Side-chain changes in a nanobody designed against MLP328

The target was MLP-like protein 328 (MLP328) of Arabidopsis thaliana: MATSGTYVTEVPLKGSAEKHYKRWRSENHLFPDAIGHHIQGVTIHDGEWDSHGAIKIWNYTCDGKPEVFKERREIDDENMAVTFRGLEGHVMEQLKVYDVIFQFIQKSPDDIICKITMIWEKQNDDMPEPSNYMKFVKSLAADMDDHVLKA

The starting binder was a nanobody (VHH): AVQLQASGGGFVQPGGSLRLSCAASGFTFSDYAMGWFRQAPGKEREFVSAISWSGDSTYYADSVKGRFTISRDNSKNTVYLQMNSLRAEDTATYYCAADEWITYGTPKEYDYWGQGTQVTVSS

Computed backbone of the complex, before any changes:
């Protein structure tokens, strides 16, 4: 019995797709200072900040509740896309598949889109769909916007 | 109040074409993804096509790829579905829907739905 799906959204951002991509790809240690009401910490469990296949642990607040999430990332520099594959954490109590792809697409010199794709499967039929997590990651991308272009 | 008004349905012979329109009001149209779904009698509602708020991303069910084209005109608050090379199995009530994001696979309910327009493909 398959209780799985895909969500796709686009978040309008300003500036350079490369700079936004670098933030999500390689500079997650900057997230607590930039959007600390969402993300309180990011630590390396395995690999480096900029490594394909690195494992990172996120401490975040979603719907007023502090949570922990452990992911392995996949880096696709050709498409400016980074995938966070869920390994462990509060979200994995609800979902047995939780993969989130952030892709940055330059639309014009100062306008970009962050395309967010969430691929998910419930642990069982009784679990809710992860719309709250989709809303959360959408807000991360939107709120990070002002903190990428401060140069 | 939100309203989604689908139109353009009708009777057509196999191989023919129809263009559906869905006019939207009561929300900021350019902030929403738009989708088309269909439901034949005795069957579950199924995904047909969707388009992102910007219009840059489009998605199609495998059964309609290459035959149907979704588009939108944000200045007219309208989404369109051009249906070409119609087949008998395309016979259904077609519904437009709006949501903050596109859902397919095991879809969540979209936030807003229209009442639908009937498409009948028969020789």
């Amino acid at each position: 019995m398959a209780t799985s799906g895909t969500y796709v959204t686009e978040v309008p951002l300003k500036g350079s797709a490369e700079k936004h991509y670098k933030r999500w790809r390689s500079e997650n240690h900057l997230f607590p200072d930039a959007i600390g009401h969402h993300i309180q910490g990011v630590t390396i469990h395995d690999g480096e900040w900029d490594s394909h296949g690195a494992i990172k642990i996120w401490n975040y607040t979603c719907d007023g509740k502090p949570e922990v999430f452990k992911e392995r990332r996949e880096i696709d520099d050709e498409n400016m896309a980074v995938t966070f594959r869920g390994l462990e954490g509060h979200v994995m109590e609800q979902l047995k598949v939780y993969d989130v792809i952030f892709q940055f697409i330059q639309k014009s010199p100062d306008d970009i889109i962050c395309k967010i794709t969430m691929i998910w499967e419930k642990q069982n039929d009784d679990m809710p769909e992860p719309s709250n997590y989709m809303k959360f990651v959408k807000s991360l991308a939107a709120d990070m916007d002002d903190h990428v272009l401060k140069a | 109040a939100v309203q989604l008004q689908a139109s353009g349905g009708g009777f057509v012979q196999p191989g023919g074409s129809l263009r559906l329109s869905c006019a939207a009001s009561g929300f900021t149209f350019s902030d929403y993804a738009m989708g088309w779904f269909r439901q034949a009698p005795g069957k579950e509602r199924e995904f047909v096509s969707a388009i992102s708020w910007s219009g840059d991303s489009t998605y199609y069910a495998d059964s309609v790829k290459g035959r149907f084209t979704i588009s939108r005109d944000n200045s007219k608050n309208t989404v369109y579905l051009q249906m070409n090379s119609l087949r008998a199995e395309d016979t259904a009530t077609y519904y437009c829907a709006a949501d903050e994001w596109i859902t397919y696979g095991t879809p969540k309910e979209y936030d807003y739905w229209g009442q639908g327009t009937q498409v009948t493909v028969s020789s």

The site centred on the target strand running from S4 to P12. Binder CDR3 residues I102, Y104 and T106 formed backbone hydrogen bonds along it, while W101 lay between the strand and a target helix. Binder CDR2 surrounded target E10, and its D56 formed a salt bridge with target K107. Numbering is sequential along each chain and follows no antibody scheme. All structures and binding effects described here were computed, not measured.

The first variant, G105D in CDR3, had a strongly negative predicted effect relative to the starting design, which served as the template (the best design so far). The glycine had only grazed target S4 and G5. Aspartate pressed against G5 and hydrogen-bonded to target T6, but binder T106 lost its backbone pairing with S4, and binder K108 left target Y7. A charged side chain may have been hard to accommodate so close to the strand.

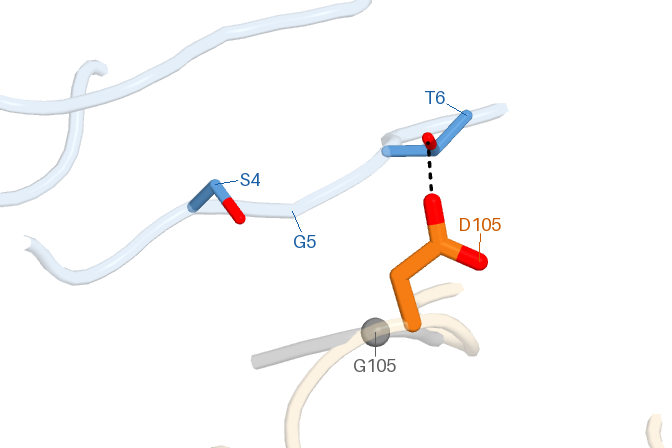
Binder G105D beside target S4, G5 and T6, with the old side chain gray, the new one orange and target residues blue. Only one of the repeated predictions is pictured each time, with dashes for its possible hydrogen bonds; only those that persist from model to model count as bonds in the text.

With D31E, W101Y and G105S together, predicted affinity probably fell. Tyrosine kept the tryptophan's contacts with target Y7, T9 and M134 but not S131, consistent with its smaller ring system. Binder position 31 had no steady contact and S105 merely brushed the strand, while T106 again lost its backbone pairing and Y104 left target V8. No change could be blamed individually.

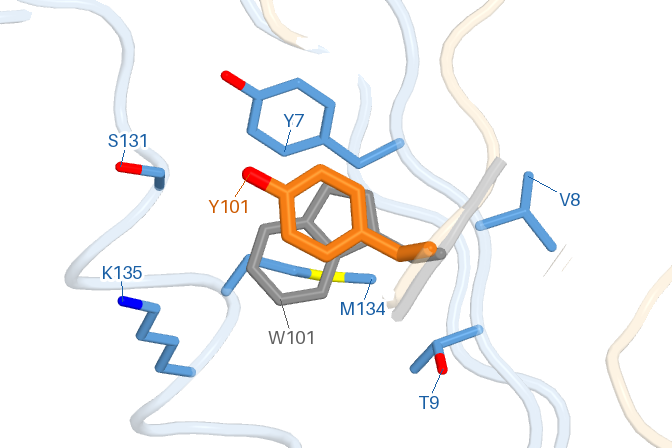
Binder W101Y among target Y7, T9, S131 and M134.

Combining G105S with T106S was computed to be highly unfavorable. Binder T106 had held target S4 through both backbone and side-chain hydrogen bonds, whereas S106 only skimmed target T3 and S4. S105 added no firm contact, so this end of the loop appeared to have loosened.

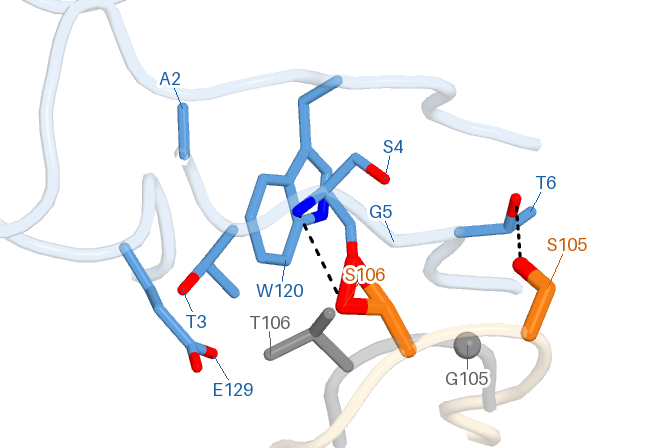
Binder T106S and G105S near target T3, S4 and G5.

T103L with G105S left predicted affinity about the same. Binder position 103 traded its contact with target Y7 for packing and backbone pairing with V8, and S105 paired with target T6. These new bonds may have offset the loss of those between binder T106 and target S4. The starting design remained the template.

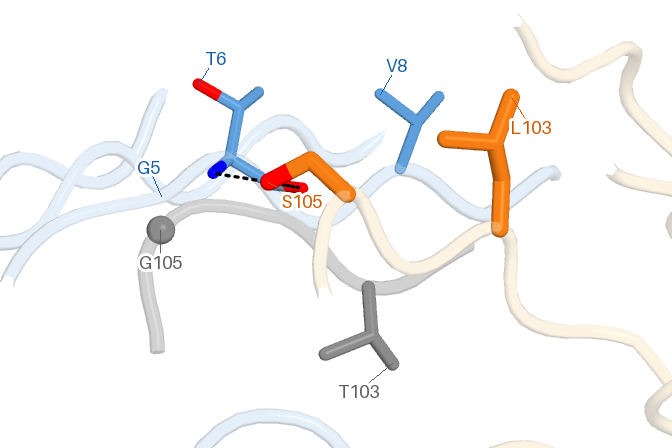
Binder T103L and G105S with target G5, T6 and V8, the old binder overlaid on the new pose.

The modelled interface deteriorated sharply with D99E and G105S. Neither acid at binder position 99 contacted the target steadily. S105 hydrogen-bonded to the backbone of target S4 and rested against G5, but T106 lost its backbone pairing, and binder E109 approached the like-charged target E129. Both drawbacks had also appeared in the preceding, neutral variant, so they did not explain the size of the decline.

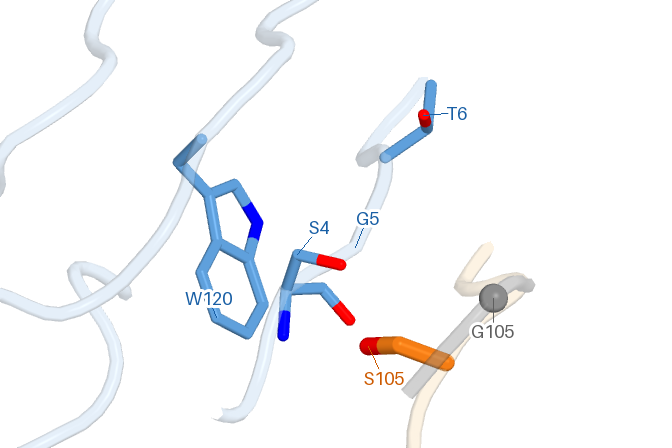
Binder G105S with target S4, G5, T6 and W120.

For S57T, T103R, Y104L and P107Y together, predicted affinity rose, and this variant became the template. Where T103 had simply leaned on target Y7, arginine also hydrogen-bonded to it and formed a salt bridge with target E129. L104 preserved the backbone bond and packing with target T6, T57 preserved the bond to target E10, and Y107 had no steady contact. Binder T106 exchanged its backbone pairing with S4 for a hydrogen bond to E129, and W101 reached target K138. A long cationic side chain beside an aromatic ring and an acid was a plausible source of the gain, although T103R was not tested alone.

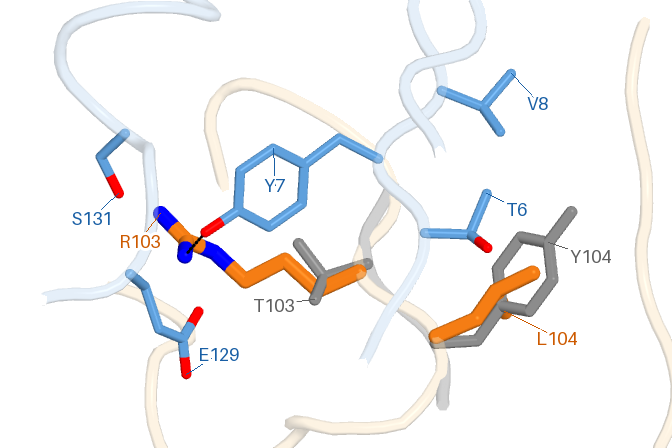
Binder T103R and Y104L with target T6, Y7, V8 and E129.

Y59L in CDR2 was computed to be neutral and was not retained. Tyrosine had rested against target V8, which the shorter leucine scarcely reached. New contacts, from binder D56 to target I113 and from the T57 backbone to target E10, may have compensated.

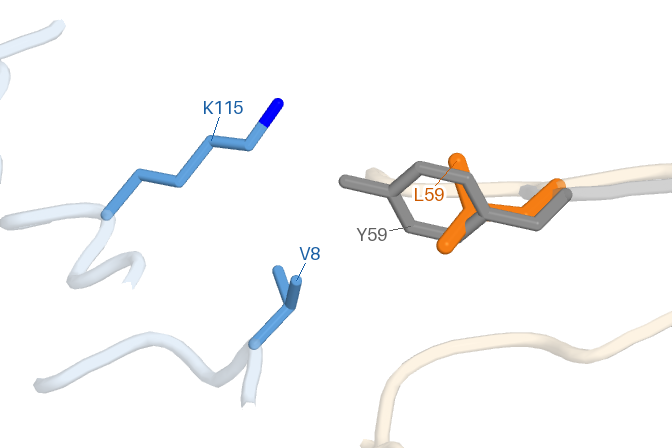
Binder Y59L near target V8 and K115.

S30D in CDR1 had no appreciable predicted effect, and the template stood. Neither residue engaged the target steadily. Binder W101 lost its contact with target T9 at no evident cost.

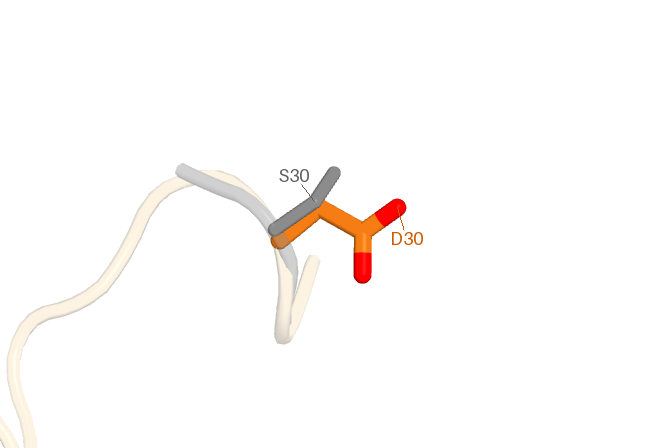
Binder S30D, with no target residue close enough to draw.

The Y107W variant was, by the model, about as likely to bind as the template and was set aside. Neither ring found a stable partner on the target. The adjacent T106 gained contact with target A2 but lost its hydrogen bond to E129.

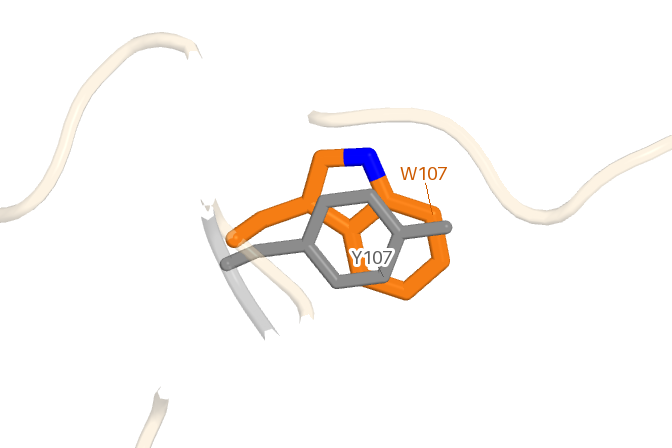
Binder Y107W, with no target residue within drawing range.

Pairing S30D with K108D left the modelled interface no better or worse, and the template was kept. Neither position had a steady target contact before or after, which may explain why even a charge reversal mattered little. Binder T106 again exchanged its bond to target E129 for contact with A2.

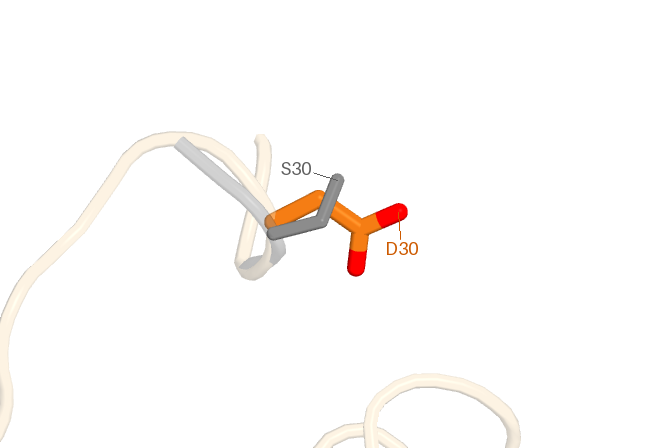
Binder S30D, without any target residue near enough to show.

The predicted effect of S30D, T106S and D111E was slightly positive, and all three entered the template. Serine kept the threonine's contact with target W120 and its hydrogen bond to E129, though it no longer packed against that glutamate. Binder positions 30 and 111 remained without steady partners, so the contacts did not account for the gain. T106S had fared badly earlier alongside G105S; here glycine was present and the hydroxyl had a different partner, either of which might have mattered.

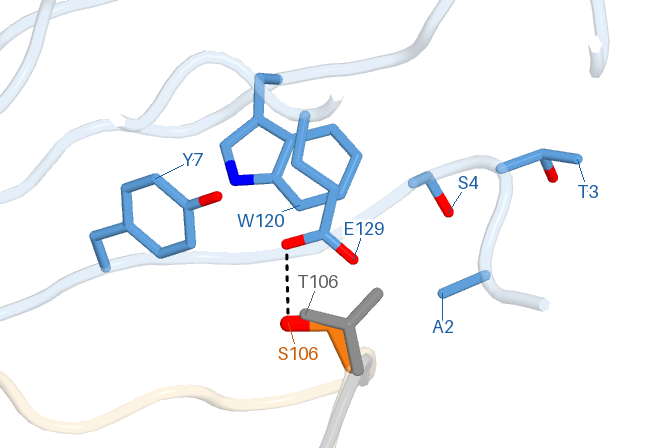
Binder T106S among target S4, Y7, W120 and E129.

Predicted affinity held level with D31E, K108D and the reversion E111D, so the template did not change. None of these binder positions made lasting contact with the target in either form.

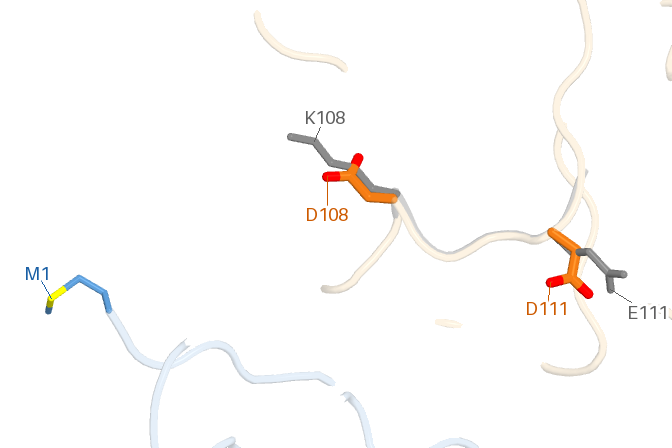
Binder K108D and E111D with target M1.

K108D alone was computed to be slightly favorable and was carried forward. Neither lysine nor aspartate touched the target steadily, leaving no direct explanation. A longer-range electrostatic effect was possible, but the two earlier combinations containing this change had shown no benefit.

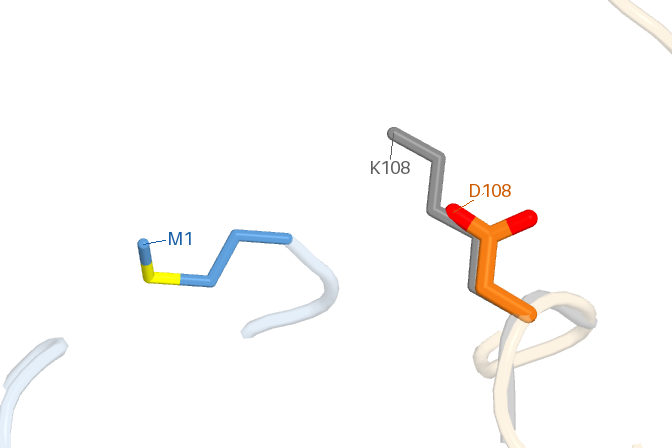
Binder K108D with target M1.

G105L made the nanobody less likely to bind, by the model. Leucine settled against target G5, where glycine had only brushed A2, S4 and G5, and binder D108 came close to the like-charged target E129. The added bulk may have shifted the loop unfavorably despite the new packing.

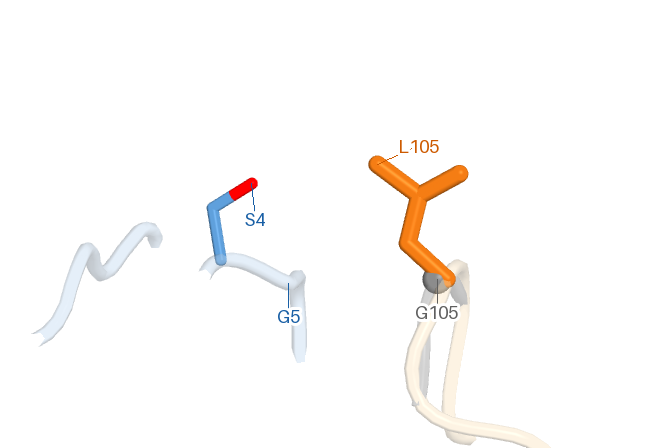
Binder G105L beside target S4 and G5.

With L104T, predicted affinity fell, and the template was retained. Threonine kept the backbone pairing with target T6 and added a hydrogen bond to its backbone, but lost the leucine's packing there. Binder S106 also parted from target W120. New bonds from binder R103 to target S131 and from binder D108 to target M1 did not make up the difference, suggesting that nonpolar bulk at position 104 was worth more than an extra polar group.

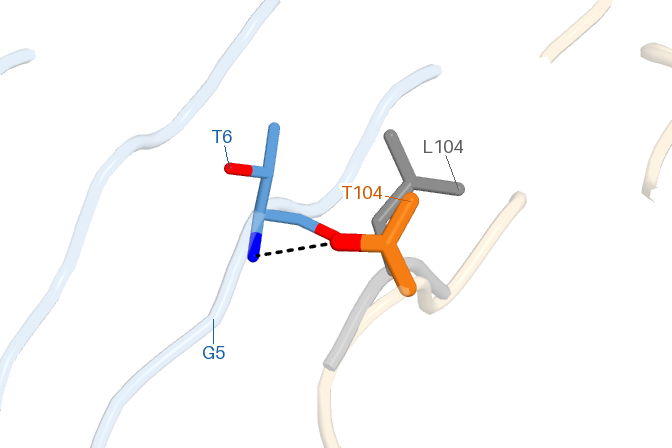
Binder L104T beside target G5 and T6.

The best design overall carried S30D, S57T, T103R, Y104L, T106S, P107Y, K108D and D111E. It had a confidently modelled interface and was computed to be far more favorable than the start. Its sequence was: AVQLQASGGGFVQPGGSLRLSCAASGFTFDDYAMGWFRQAPGKEREFVSAISWSGDTTYYADSVKGRFTISRDNSKNTVYLQMNSLRAEDTATYYCAADEWIRLGSYDEYEYWGQGTQVTVSS

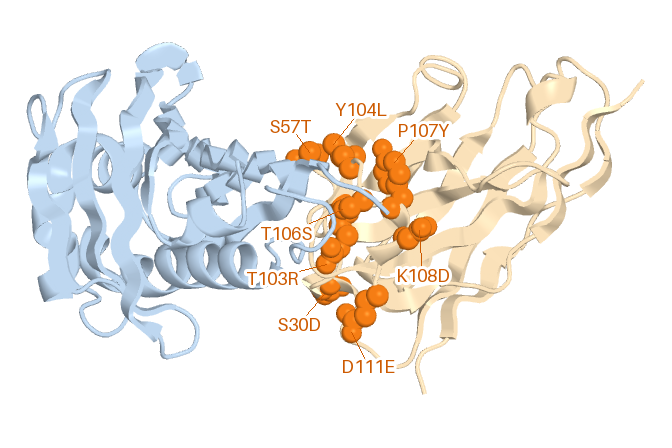
The whole final complex, with the target pale blue, the binder pale orange and side chains differing from the start as orange spheres.

Taken together, the predictions favored a CDR3 that paired with the target strand, through the backbones of binder I102 and L104 against target V8 and T6. Position 104 preferred leucine to the smaller, polar threonine. The best design placed a large aromatic, W101, across target Y7 and the helix residues S131, M134, K135 and K138. It set a long cation, R103, against target Y7 and E129, and a small hydroxyl residue, S106, by target W120 and E129. None of these three positions was varied alone. In CDR2, the hydroxyl residues S52, S54 and T57 bonded to target E10, W53 covered target P12 and I113, and D56 paired with target K107.

The predictions also favored keeping glycine at binder position 105: aspartate and leucine were each unfavorable, and serine was tolerated only alongside T103L. They counselled against trading packing at position 104 for hydrogen bonds, and offered little return from changes at binder positions 30, 107, 108 and 111, which lacked steady contact with the target in the later templates.